The target is a bacterial thioredoxin domain, and the binder is a nanobody (VHH). Nothing here has been tested at the bench: the structures and all effects on binding are a model's predictions.

Target sequence: MLTLETPQQLAEALAQHPGLLLLIGGKDCGVCQVLKPKIASLLVTEFPAMTLAYIDCQASGEVLCGQIGVFSLPVVRVFFHGDSFGELTRVFSMADIKNLLERPYSLCFN

Starting design: QVQLQESGGGLVQAGGSLRLSCAASGNSFGIGVMGWYRQAPGKEREFVAAITRLGLTAYADSVKGRFTISRDNAKNTVYLQMNSLKPEDTAVYYCASGAGRYWGQGTQVTVSS

Here is the predicted structure of the unmutated complex.
Amino acid sequence: MLTLETPQQLAEALAQHPGLLLLIGGKDCGVCQVLKPKIASLLVTEFPAMTLAYIDCQASGEVLCGQIGVFSLPVVRVFFHGDSFGELTRVFSMADIKNLLERPYSLCFN
Amino acid sequence: QVQLQESGGGLVQAGGSLRLSCAASGNSFGIGVMGWYRQAPGKEREFVAAITRLGLTAYADSVKGRFTISRDNAKNTVYLQMNSLKPEDTAVYYCASGAGRYWGQGTQVTVSS
């Protein structure tokens, strides 16, 4: 899991990882803290070509969250080959995350 | 399918400047992040700089303060302004996009002492 604090780290992660799931959360966000280990497990078991990245908007990532336009938590953004393929905000399930990943993951990583 | 075409390489004296360009053509998918890598003889290819569609940038430590990456989204073109060039910057420079999915043919940069 990558922890991203700066815009430079995000740009580098997008340039170097063909599949990136970005979890945007906060240390004081209980839902975010529950989602983090569940997402990590989902990726390891079902989507192993995905890299998990995390931004803590309530700690070292506060400035970065503002720069990417995130003002409510949690957020999941999914990228393949550096392009955005979707976003889930505030209220979503692990099933919603899996549904967001399945088709583009299969097309990119068969 | 994305095609990347580089230009601007050449021979320059140490302390000099060069500007590399890379135009992307074809599909608008796979260019959300564009950047530059380089490979010197006998060395592995290394990251130089990247820029996202929103203008977020990243640089290798060895080039920070000397190189500037920019992009023109209307032209799907990225630029690498290379200042204060050193002999250690001598390499083939590759344009890349799609997180390593698409690569240009490379352009030689040679910095003489």
């Amino acid at each position: 899991m990558l922890t991203l604090e700066t815009p430079q780290q995000l740009a580098e992660a997008l340039a170097q990882h063909p599949g990136l799931l970005l979890l945007i959360g906060g240390k004081d966000c209980g839902v975010c803290q529950v989602l983090k280990p569940k997402i990590a497990s989902l990726l390891v078991t079902e989507f192993p070509a995905m890299t998990l990245a995390y931004i803590d908007c309530q700690a070292s990532g506060e400035v970065l969250c503002g720069q990417i336009g995130v003002f409510s938590l949690p957020v999941v953004r999914v990228f393949f080959h550096g392009d955005s393929f979707g976003e889930l905000t505030r209220v979503f399930s692990m099933a919603d995350i899996k549904n967001l990943l399945e088709r583009p993951y299969s097309l990119c990583f068969n | 399918q994305v095609q990347l075409q580089e230009s601007g390489g050449g021979l320059v004296q140490a302390g000099g400047s060069l500007r590399l360009s890379c135009a992307a053509s074809g599909n608008s998918f796979g260019i959300g992040v564009m950047g530059w890598y380089r490979q010197a003889p006998g060395k592995e290819r290394e990251f130089v700089a990247a820029i996202t569609r929103l203008g977020l940038t990243a640089y290798a430590d060895s080039v920070k303060g000397r190189f500037t990456i920019s992009r023109d989204n209307a032209k799907n073109t990225v630029y690498l302004q290379m200042n204060s060039l050193k002999p250690e910057d001598t390499a083939v420079y590759y344009c890349a996009s799609g997180a390593g999915r698409y690569w240009g043919q490379g352009t030689q940069v040679t910095v003489s002492s």

Residues are numbered sequentially along each chain, not by an antibody scheme. In the binder's CDR1, Phe29 rests against the target's Phe85, the backbones of Gly30 and Gly32 hydrogen-bond to its Asp83, and Val33 nestles among its Leu14, Ala15 and Gly82. In CDR2, Arg53 forms a salt bridge with that same Asp83, while Thr52, Leu56 and Ala58 lie along a target helix, meeting Ala11, Pro7 and Leu10, and Gln8 and Glu12, respectively. CDR3 reaches the target's His81 through Arg101 and a backbone hydrogen bond from Gly98. Every mutation below is in the binder and is made on the best design so far.

With tryptophan in place of Leu56 and tyrosine in place of Arg101, is the first candidate predicted to be affinity-enhancing, affinity-reducing or neutral?

Result: Affinity-reducing. The model cannot place it reliably. Tryptophan may be too bulky where leucine met the target's Pro7 and Leu10, or tyrosine may suit its His81 less well than flexible arginine.

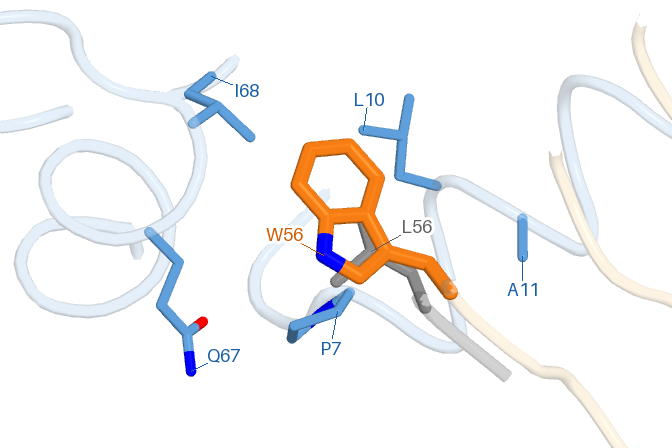
Tryptophan (orange) replaces Leu56 (gray) near the target's Pro7, Leu10 and Ile68 (blue). Each close-up shows one of several predicted models, with close polar atoms joined by dashes; the text goes by what most predictions agree on, which may be fewer bonds.

Given valine in place of Phe29 and glycine in place of Thr52, how should binding compare with the starting design?

Result: It is predicted to be far worse. No dependable pose emerges. Both mutations strip away side-chain surface, which had covered the target's Phe85 and Ala11, so either could be responsible.

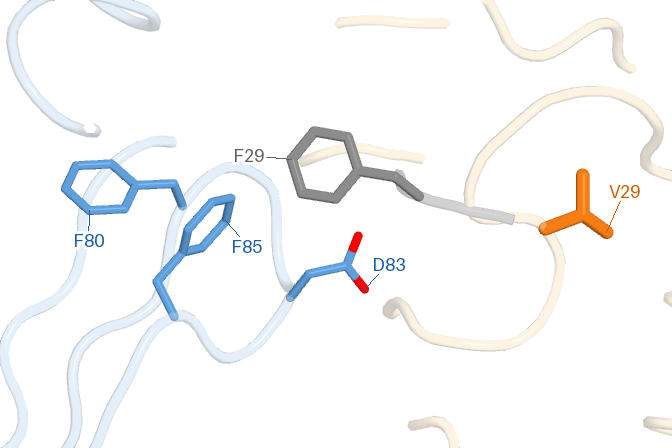
Valine replaces Phe29 near the target's Phe80 and Phe85, with the variant laid onto the earlier pose.

If you tried lysine in place of Gly100, what would you anticipate?

Result: A predicted improvement, and the lysine is kept. Glycine only grazed the target's Ala15, whereas lysine also reaches Gln16. A long polar side chain plausibly suits this helix end, though such light contact explains little.

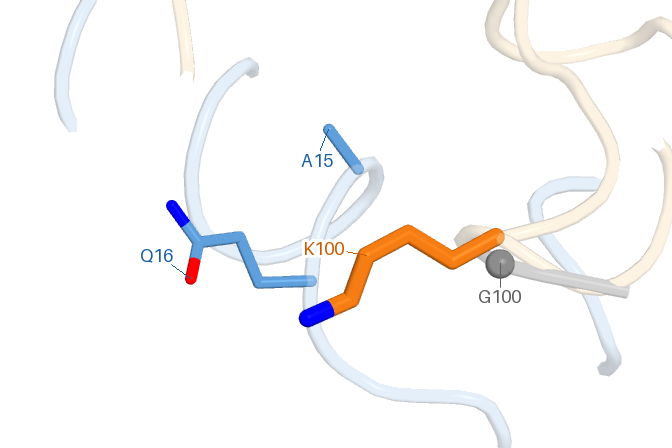
Lysine replaces Gly100 beside the target's Ala15 and Gln16.

Is a candidate with tyrosine in place of Val33 and arginine in place of Ala58 expected to bind worse than the best design so far?

Result: Yes, far worse. Its placement becomes uncertain. Valine fitted against the target's Leu14, Ala15 and Gly82, and alanine against its Gln8 and Glu12. Either larger replacement might crowd the helix.

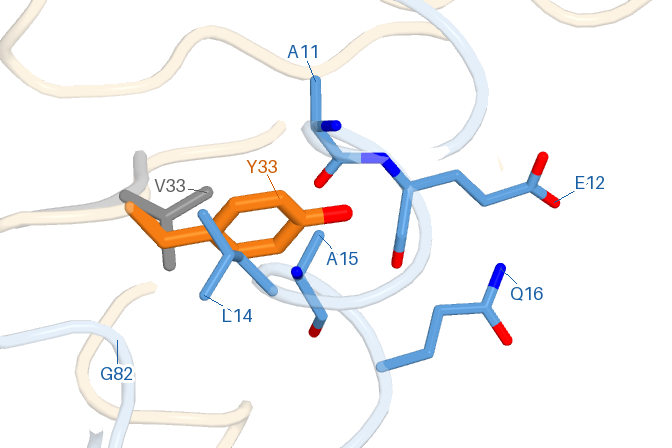
Tyrosine replaces Val33 near the target's Leu14, Ala15 and Gly82, with the variant overlaid on the earlier pose.

Does asparagine in place of Ile31, with glycine in place of Lys100, gain or lose predicted affinity?

Result: It loses a great deal. Residue 31 brushes the target's Asp83 as before, while residue 100 no longer reaches its Gln16. Undoing the helpful lysine probably accounts for part of the drop, but the contacts do not explain its size.

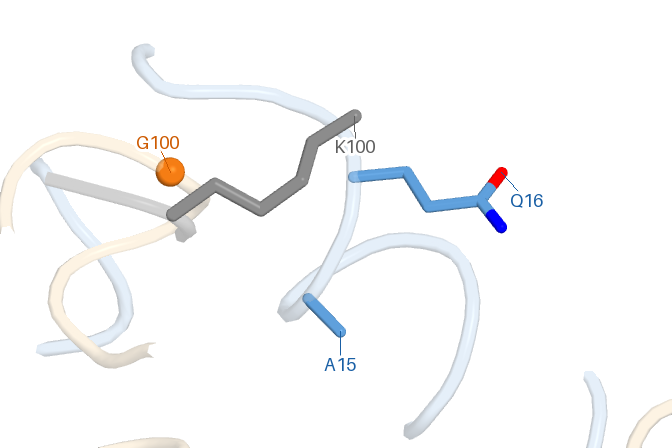
Glycine replaces Lys100 beside the target's Ala15 and Gln16.

How would you classify the predicted effect of phenylalanine in place of Leu56 together with tyrosine in place of Gly98?

Result: Strongly affinity-reducing. The model finds no convincing complex. Leucine had touched the target's Pro7 and Leu10, and glycine's backbone had bonded to its His81. A ring may not fit where glycine approached so closely, but this pair cannot assign the blame.

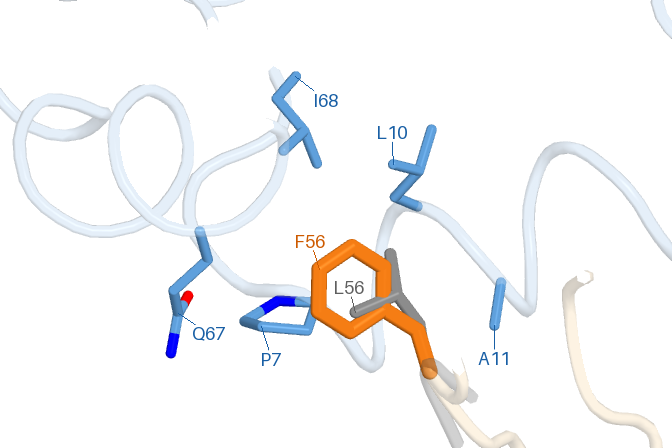
Phenylalanine replaces Leu56 near the target's Pro7, Leu10, Gln67 and Ile68.

After putting aspartate in place of both Gly30 and Leu56, how does modelled binding compare with the best design so far?

Result: It is far worse. No pose can be trusted. One new negative charge would sit near the target's acidic Asp83, and the other would face its nonpolar Pro7 and Leu10. Both are plausible mismatches.

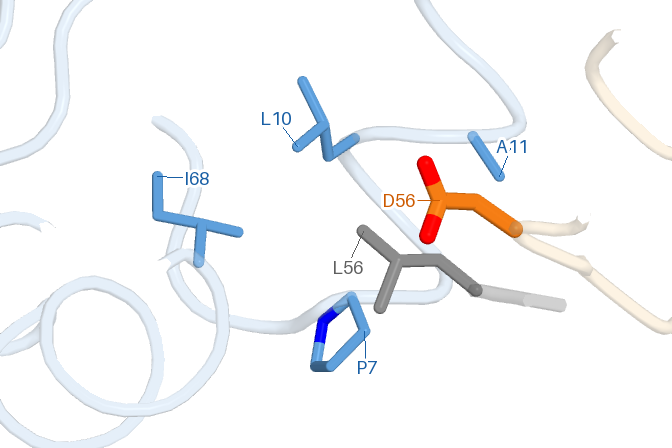
Aspartate replaces Leu56 near the target's Pro7, Leu10 and Ile68.

What would you expect from alanine in place of Val33 and glutamate in place of Gly98?

Result: A steep predicted decline. The binder has no clear position on the target. Alanine may underfill the space by the target's Leu14 and Ala15, while glutamate adds bulk and charge by its His81.

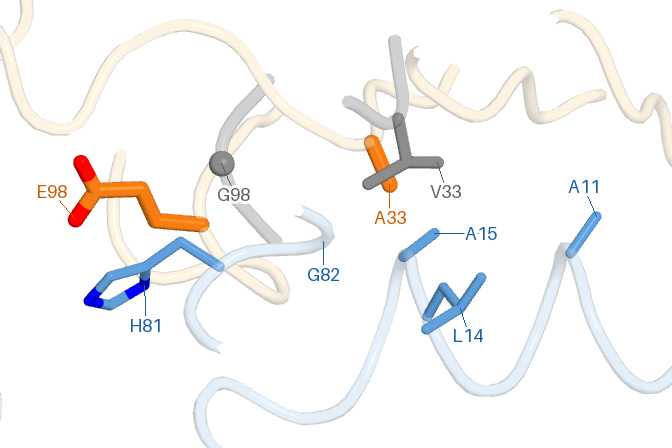
Alanine replaces Val33 and glutamate replaces Gly98 near the target's Leu14, Ala15 and His81.

Is predicted binding worse with arginine in place of Phe29 and tyrosine in place of Gly32?

Result: Yes, by a wide margin. The docking becomes unreliable. In the best design so far, Phe29 leans on the target's Asp83 and Gly32 bonds to it through the backbone. Arginine might complement that acid, but losing the ring or crowding position 32 may outweigh any benefit.

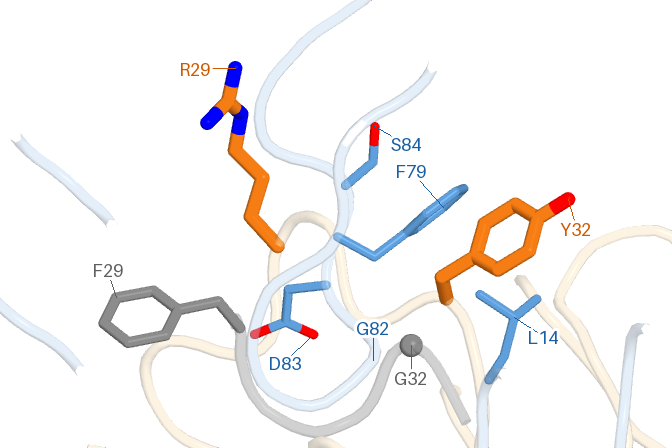
Tyrosine replaces Gly32 and arginine replaces Phe29 near the target's Gly82, Asp83 and Ser84.

Does glutamate in place of Gly98, on its own, gain or lose affinity in the model?

Result: It loses heavily. This mutation alone leaves the pose unresolved. Every candidate with a large side chain here has fared badly, suggesting little room where the backbone passes the target's His81.

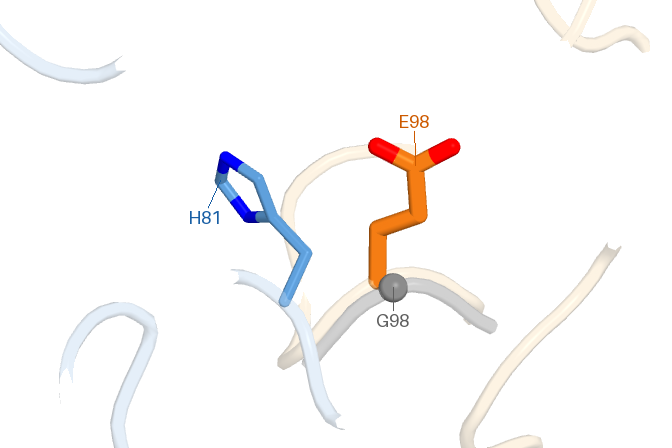
Glutamate replaces Gly98 beside the target's His81.

Would you class glutamate in place of Val33 as affinity-enhancing, affinity-reducing or neutral?

Result: Sharply affinity-reducing, by prediction. No credible arrangement is found. Valine's neighbors on the target, Leu14, Ala15 and Gly82, offer no countercharge, so burying a carboxylate there is probably costly.

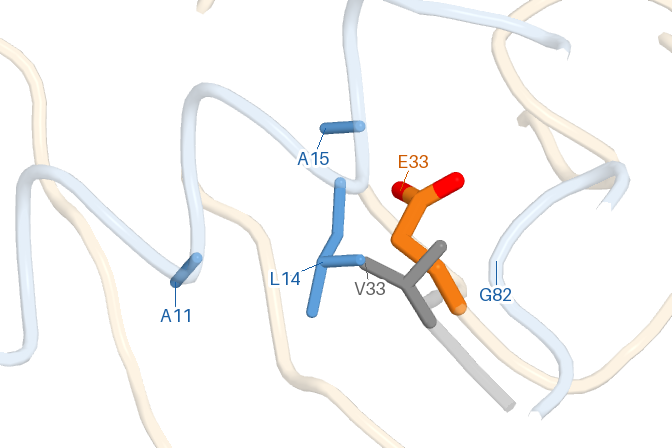
Glutamate replaces Val33 among the target's Leu14, Ala15 and Gly82.

With leucine in place of Ile31 and phenylalanine in place of Leu56, how does the candidate compare with the best design so far?

Result: It is predicted to bind better, and both mutations carry forward. Residue 31 still only skims the target's Asp83. Phe56 keeps the contacts with the target's Pro7 and Leu10 and extends to Gln67 and Ile68, so the ring may be covering a wider, largely nonpolar patch. This also points to Tyr98 as the trouble in the earlier pairing with Phe56.

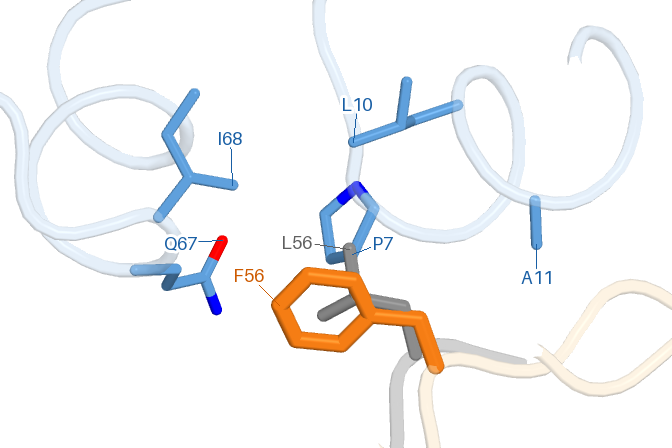
Phenylalanine replaces Leu56 by the target's Pro7, Leu10, Gln67 and Ile68.

If you tried valine in place of Ala50 and leucine in place of Gly55, what outcome would you anticipate?

Result: A large predicted improvement, and both are kept. Alanine hardly reached the target's Ala11 and Ala15, but valine sits firmly against them, while residue 55 has no consistent target contact in either form. The binder's Phe29 also gains the target's Phe80, the backbone bond to His81 passes from Gly98 to Ala99, and Lys100 gives up its hydrogen bond and packing with Gln16.

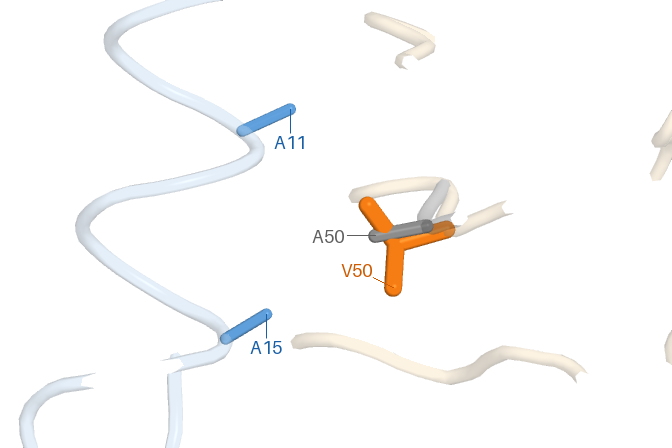
Valine replaces Ala50 beside the target's Ala11 and Ala15.

Is a candidate with arginine in place of Gly30 and isoleucine in place of Ala99 a worse binder in the model?

Result: Yes, much worse. The model cannot settle on a complex. Gly30 had bonded to the target's Asp83, and Ala99 had tucked against its His17 and Pro18 while bonding to His81. Larger side chains could disturb either backbone hydrogen bond.

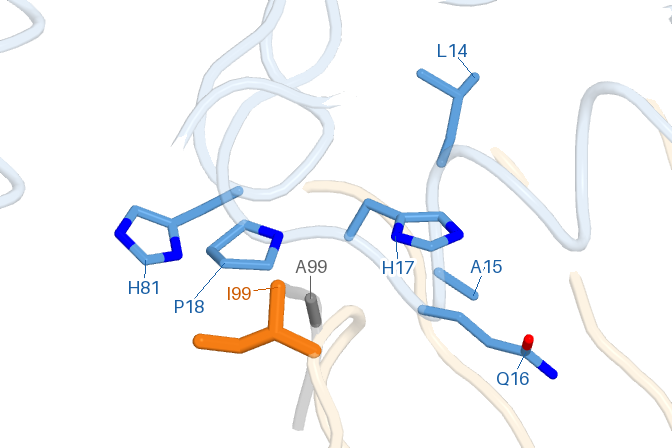
Isoleucine replaces Ala99 near the target's His17, Pro18 and His81.

Is affinity expected to rise or fall with tyrosine in place of Phe29 and leucine in place of Phe56?

Result: It is expected to fall. Phe29 had contacted the target's Phe80, His81, Phe85 and Cys108, whereas tyrosine meets only Asp83 and Phe85, perhaps because its hydroxyl suits that mostly nonpolar site poorly. Leu56 gives up the target's Gln67 and Ile68. Both losses may contribute.

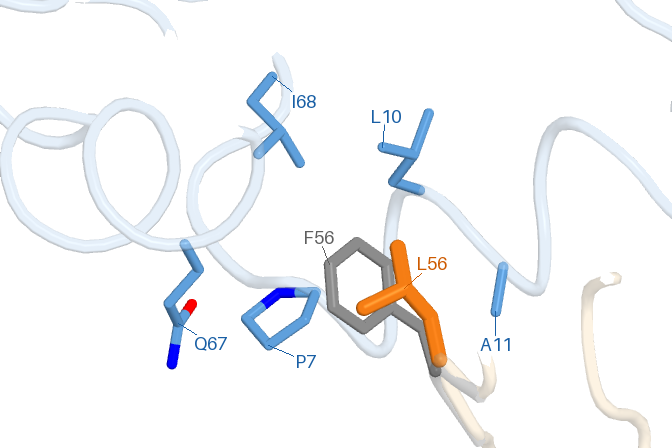
Leucine replaces Phe56 near the target's Pro7, Leu10, Gln67 and Ile68.

How would you classify alanine in place of Val50, with nothing else changed?

Result: Strongly affinity-reducing in the model. Contact with the target's Ala11 and Ala15 fades, the binder's Phe29 leaves the target's Phe80, and the His81 bond returns from Ala99 to Gly98. Lys100 regains its bond to the target's Gln16, without rescuing the candidate. Since Leu55 is still present, this isolates the value of Val50, which appears to fill a gap and seat the other loops.

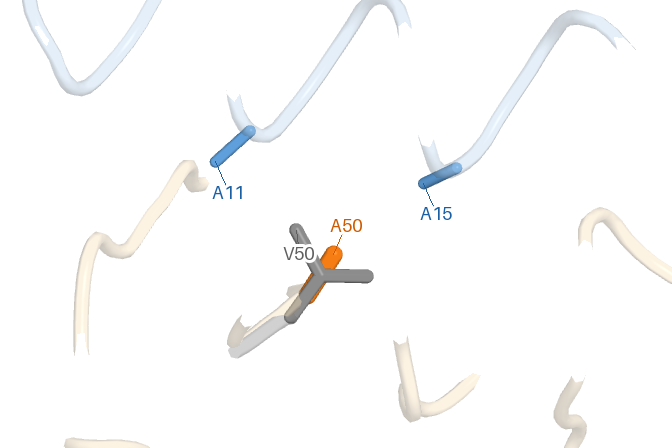
Alanine replaces Val50 beside the target's Ala11 and Ala15.

Given arginine in place of Leu31 and asparagine in place of Gly32, how should binding compare with the best design so far?

Result: It is predicted to be worse. Asn32 keeps the backbone bond to the target's Asp83, presses against that residue and adds a bond to the Gly82 backbone. However, residue 31 loses the backbone bond it had come to make with Asp83, Arg53 loses its salt bridge, and Phe29 and Ala99 slip off the target's Phe80 and His17, respectively. The new contacts seem not to repay that disruption.

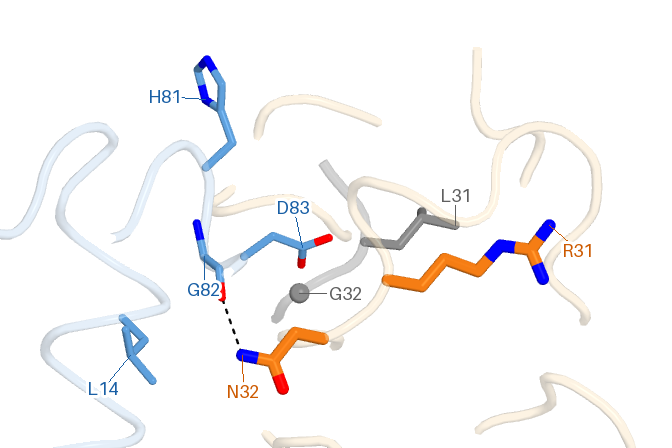
Asparagine replaces Gly32 and arginine replaces Leu31 near the target's Gly82 and Asp83.

What would you anticipate from phenylalanine in place of Thr57?

Result: Essentially no predicted change, so threonine stays. Both side chains make only glancing contact with the target's Gln8 and Ala11, suggesting that the ring finds little extra surface to cover.

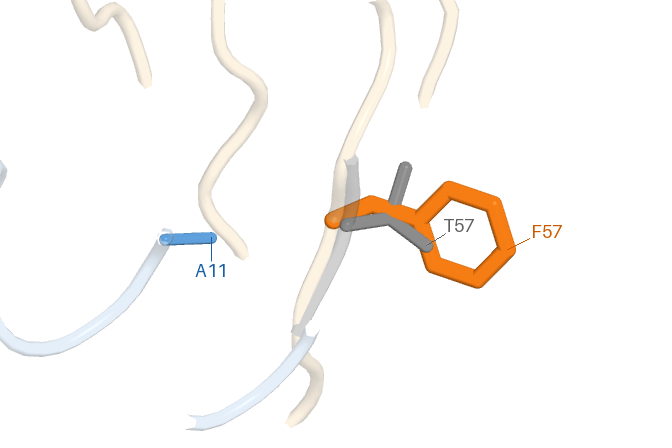
Phenylalanine replaces Thr57 near the target's Ala11.

Is tyrosine in place of Val33, taken alone, expected to bind worse than the best design so far?

Result: Yes, far worse. The pose is again indeterminate. The space by the target's Leu14, Ala15 and Gly82 seems too tight for a ring. Together with the glutamate candidate, this suggests a site selective for both size and nonpolar character.

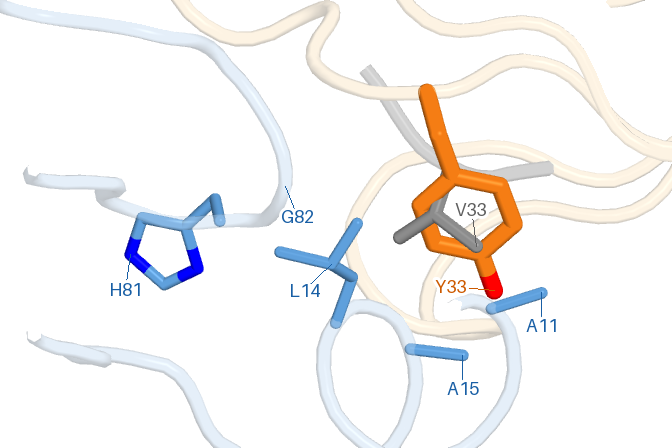
Tyrosine replaces Val33 among the target's Leu14, Ala15 and Gly82.

The best design overall carries Leu31, Val50, Leu55, Phe56 and Lys100. It is predicted to bind far better than the starting design, with a confidently modelled interface.

Final design: QVQLQESGGGLVQAGGSLRLSCAASGNSFGLGVMGWYRQAPGKEREFVAVITRLLFTAYADSVKGRFTISRDNAKNTVYLQMNSLKPEDTAVYYCASGAKRYWGQGTQVTVSS

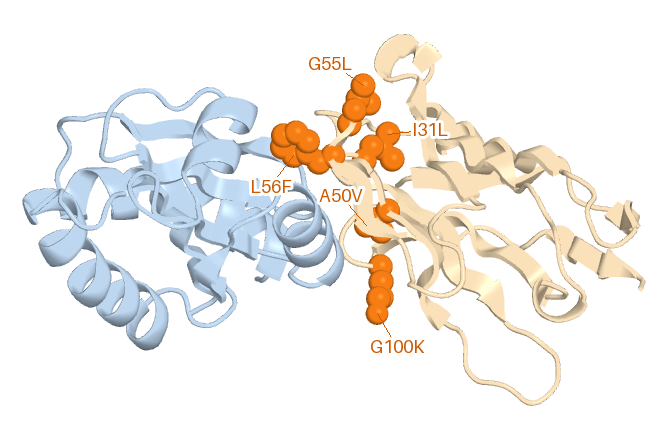
The final complex shows the target in pale blue, the binder in pale orange and the side chains that differ from the start as orange spheres.

The predictions favor compact nonpolar side chains against the target's helix: valine at binder position 33 for Leu14 and Ala15, and valine at 50 for Ala11 and Ala15. They also favor phenylalanine at 56, spanning the target's Pro7, Leu10, Gln67 and Ile68, and at 29, against its Phe80, His81, Phe85 and Cys108, although neither position was tested alone.

The polar anchors are the target's Asp83, held by the binder's backbone at 30 to 32 and by Arg53, and its His81, held by the backbone of Ala99 and flanked by Arg101. Small residues at 30, 32, 98 and 99 appear to permit these close approaches. Lysine at 100 helped when introduced, while Leu31 and Leu55 have no separately shown benefit and position 57 tolerates a ring without gain. The clearest things to avoid are a ring or an acid at 33, glutamate at 98, and shrinking Val50 to alanine.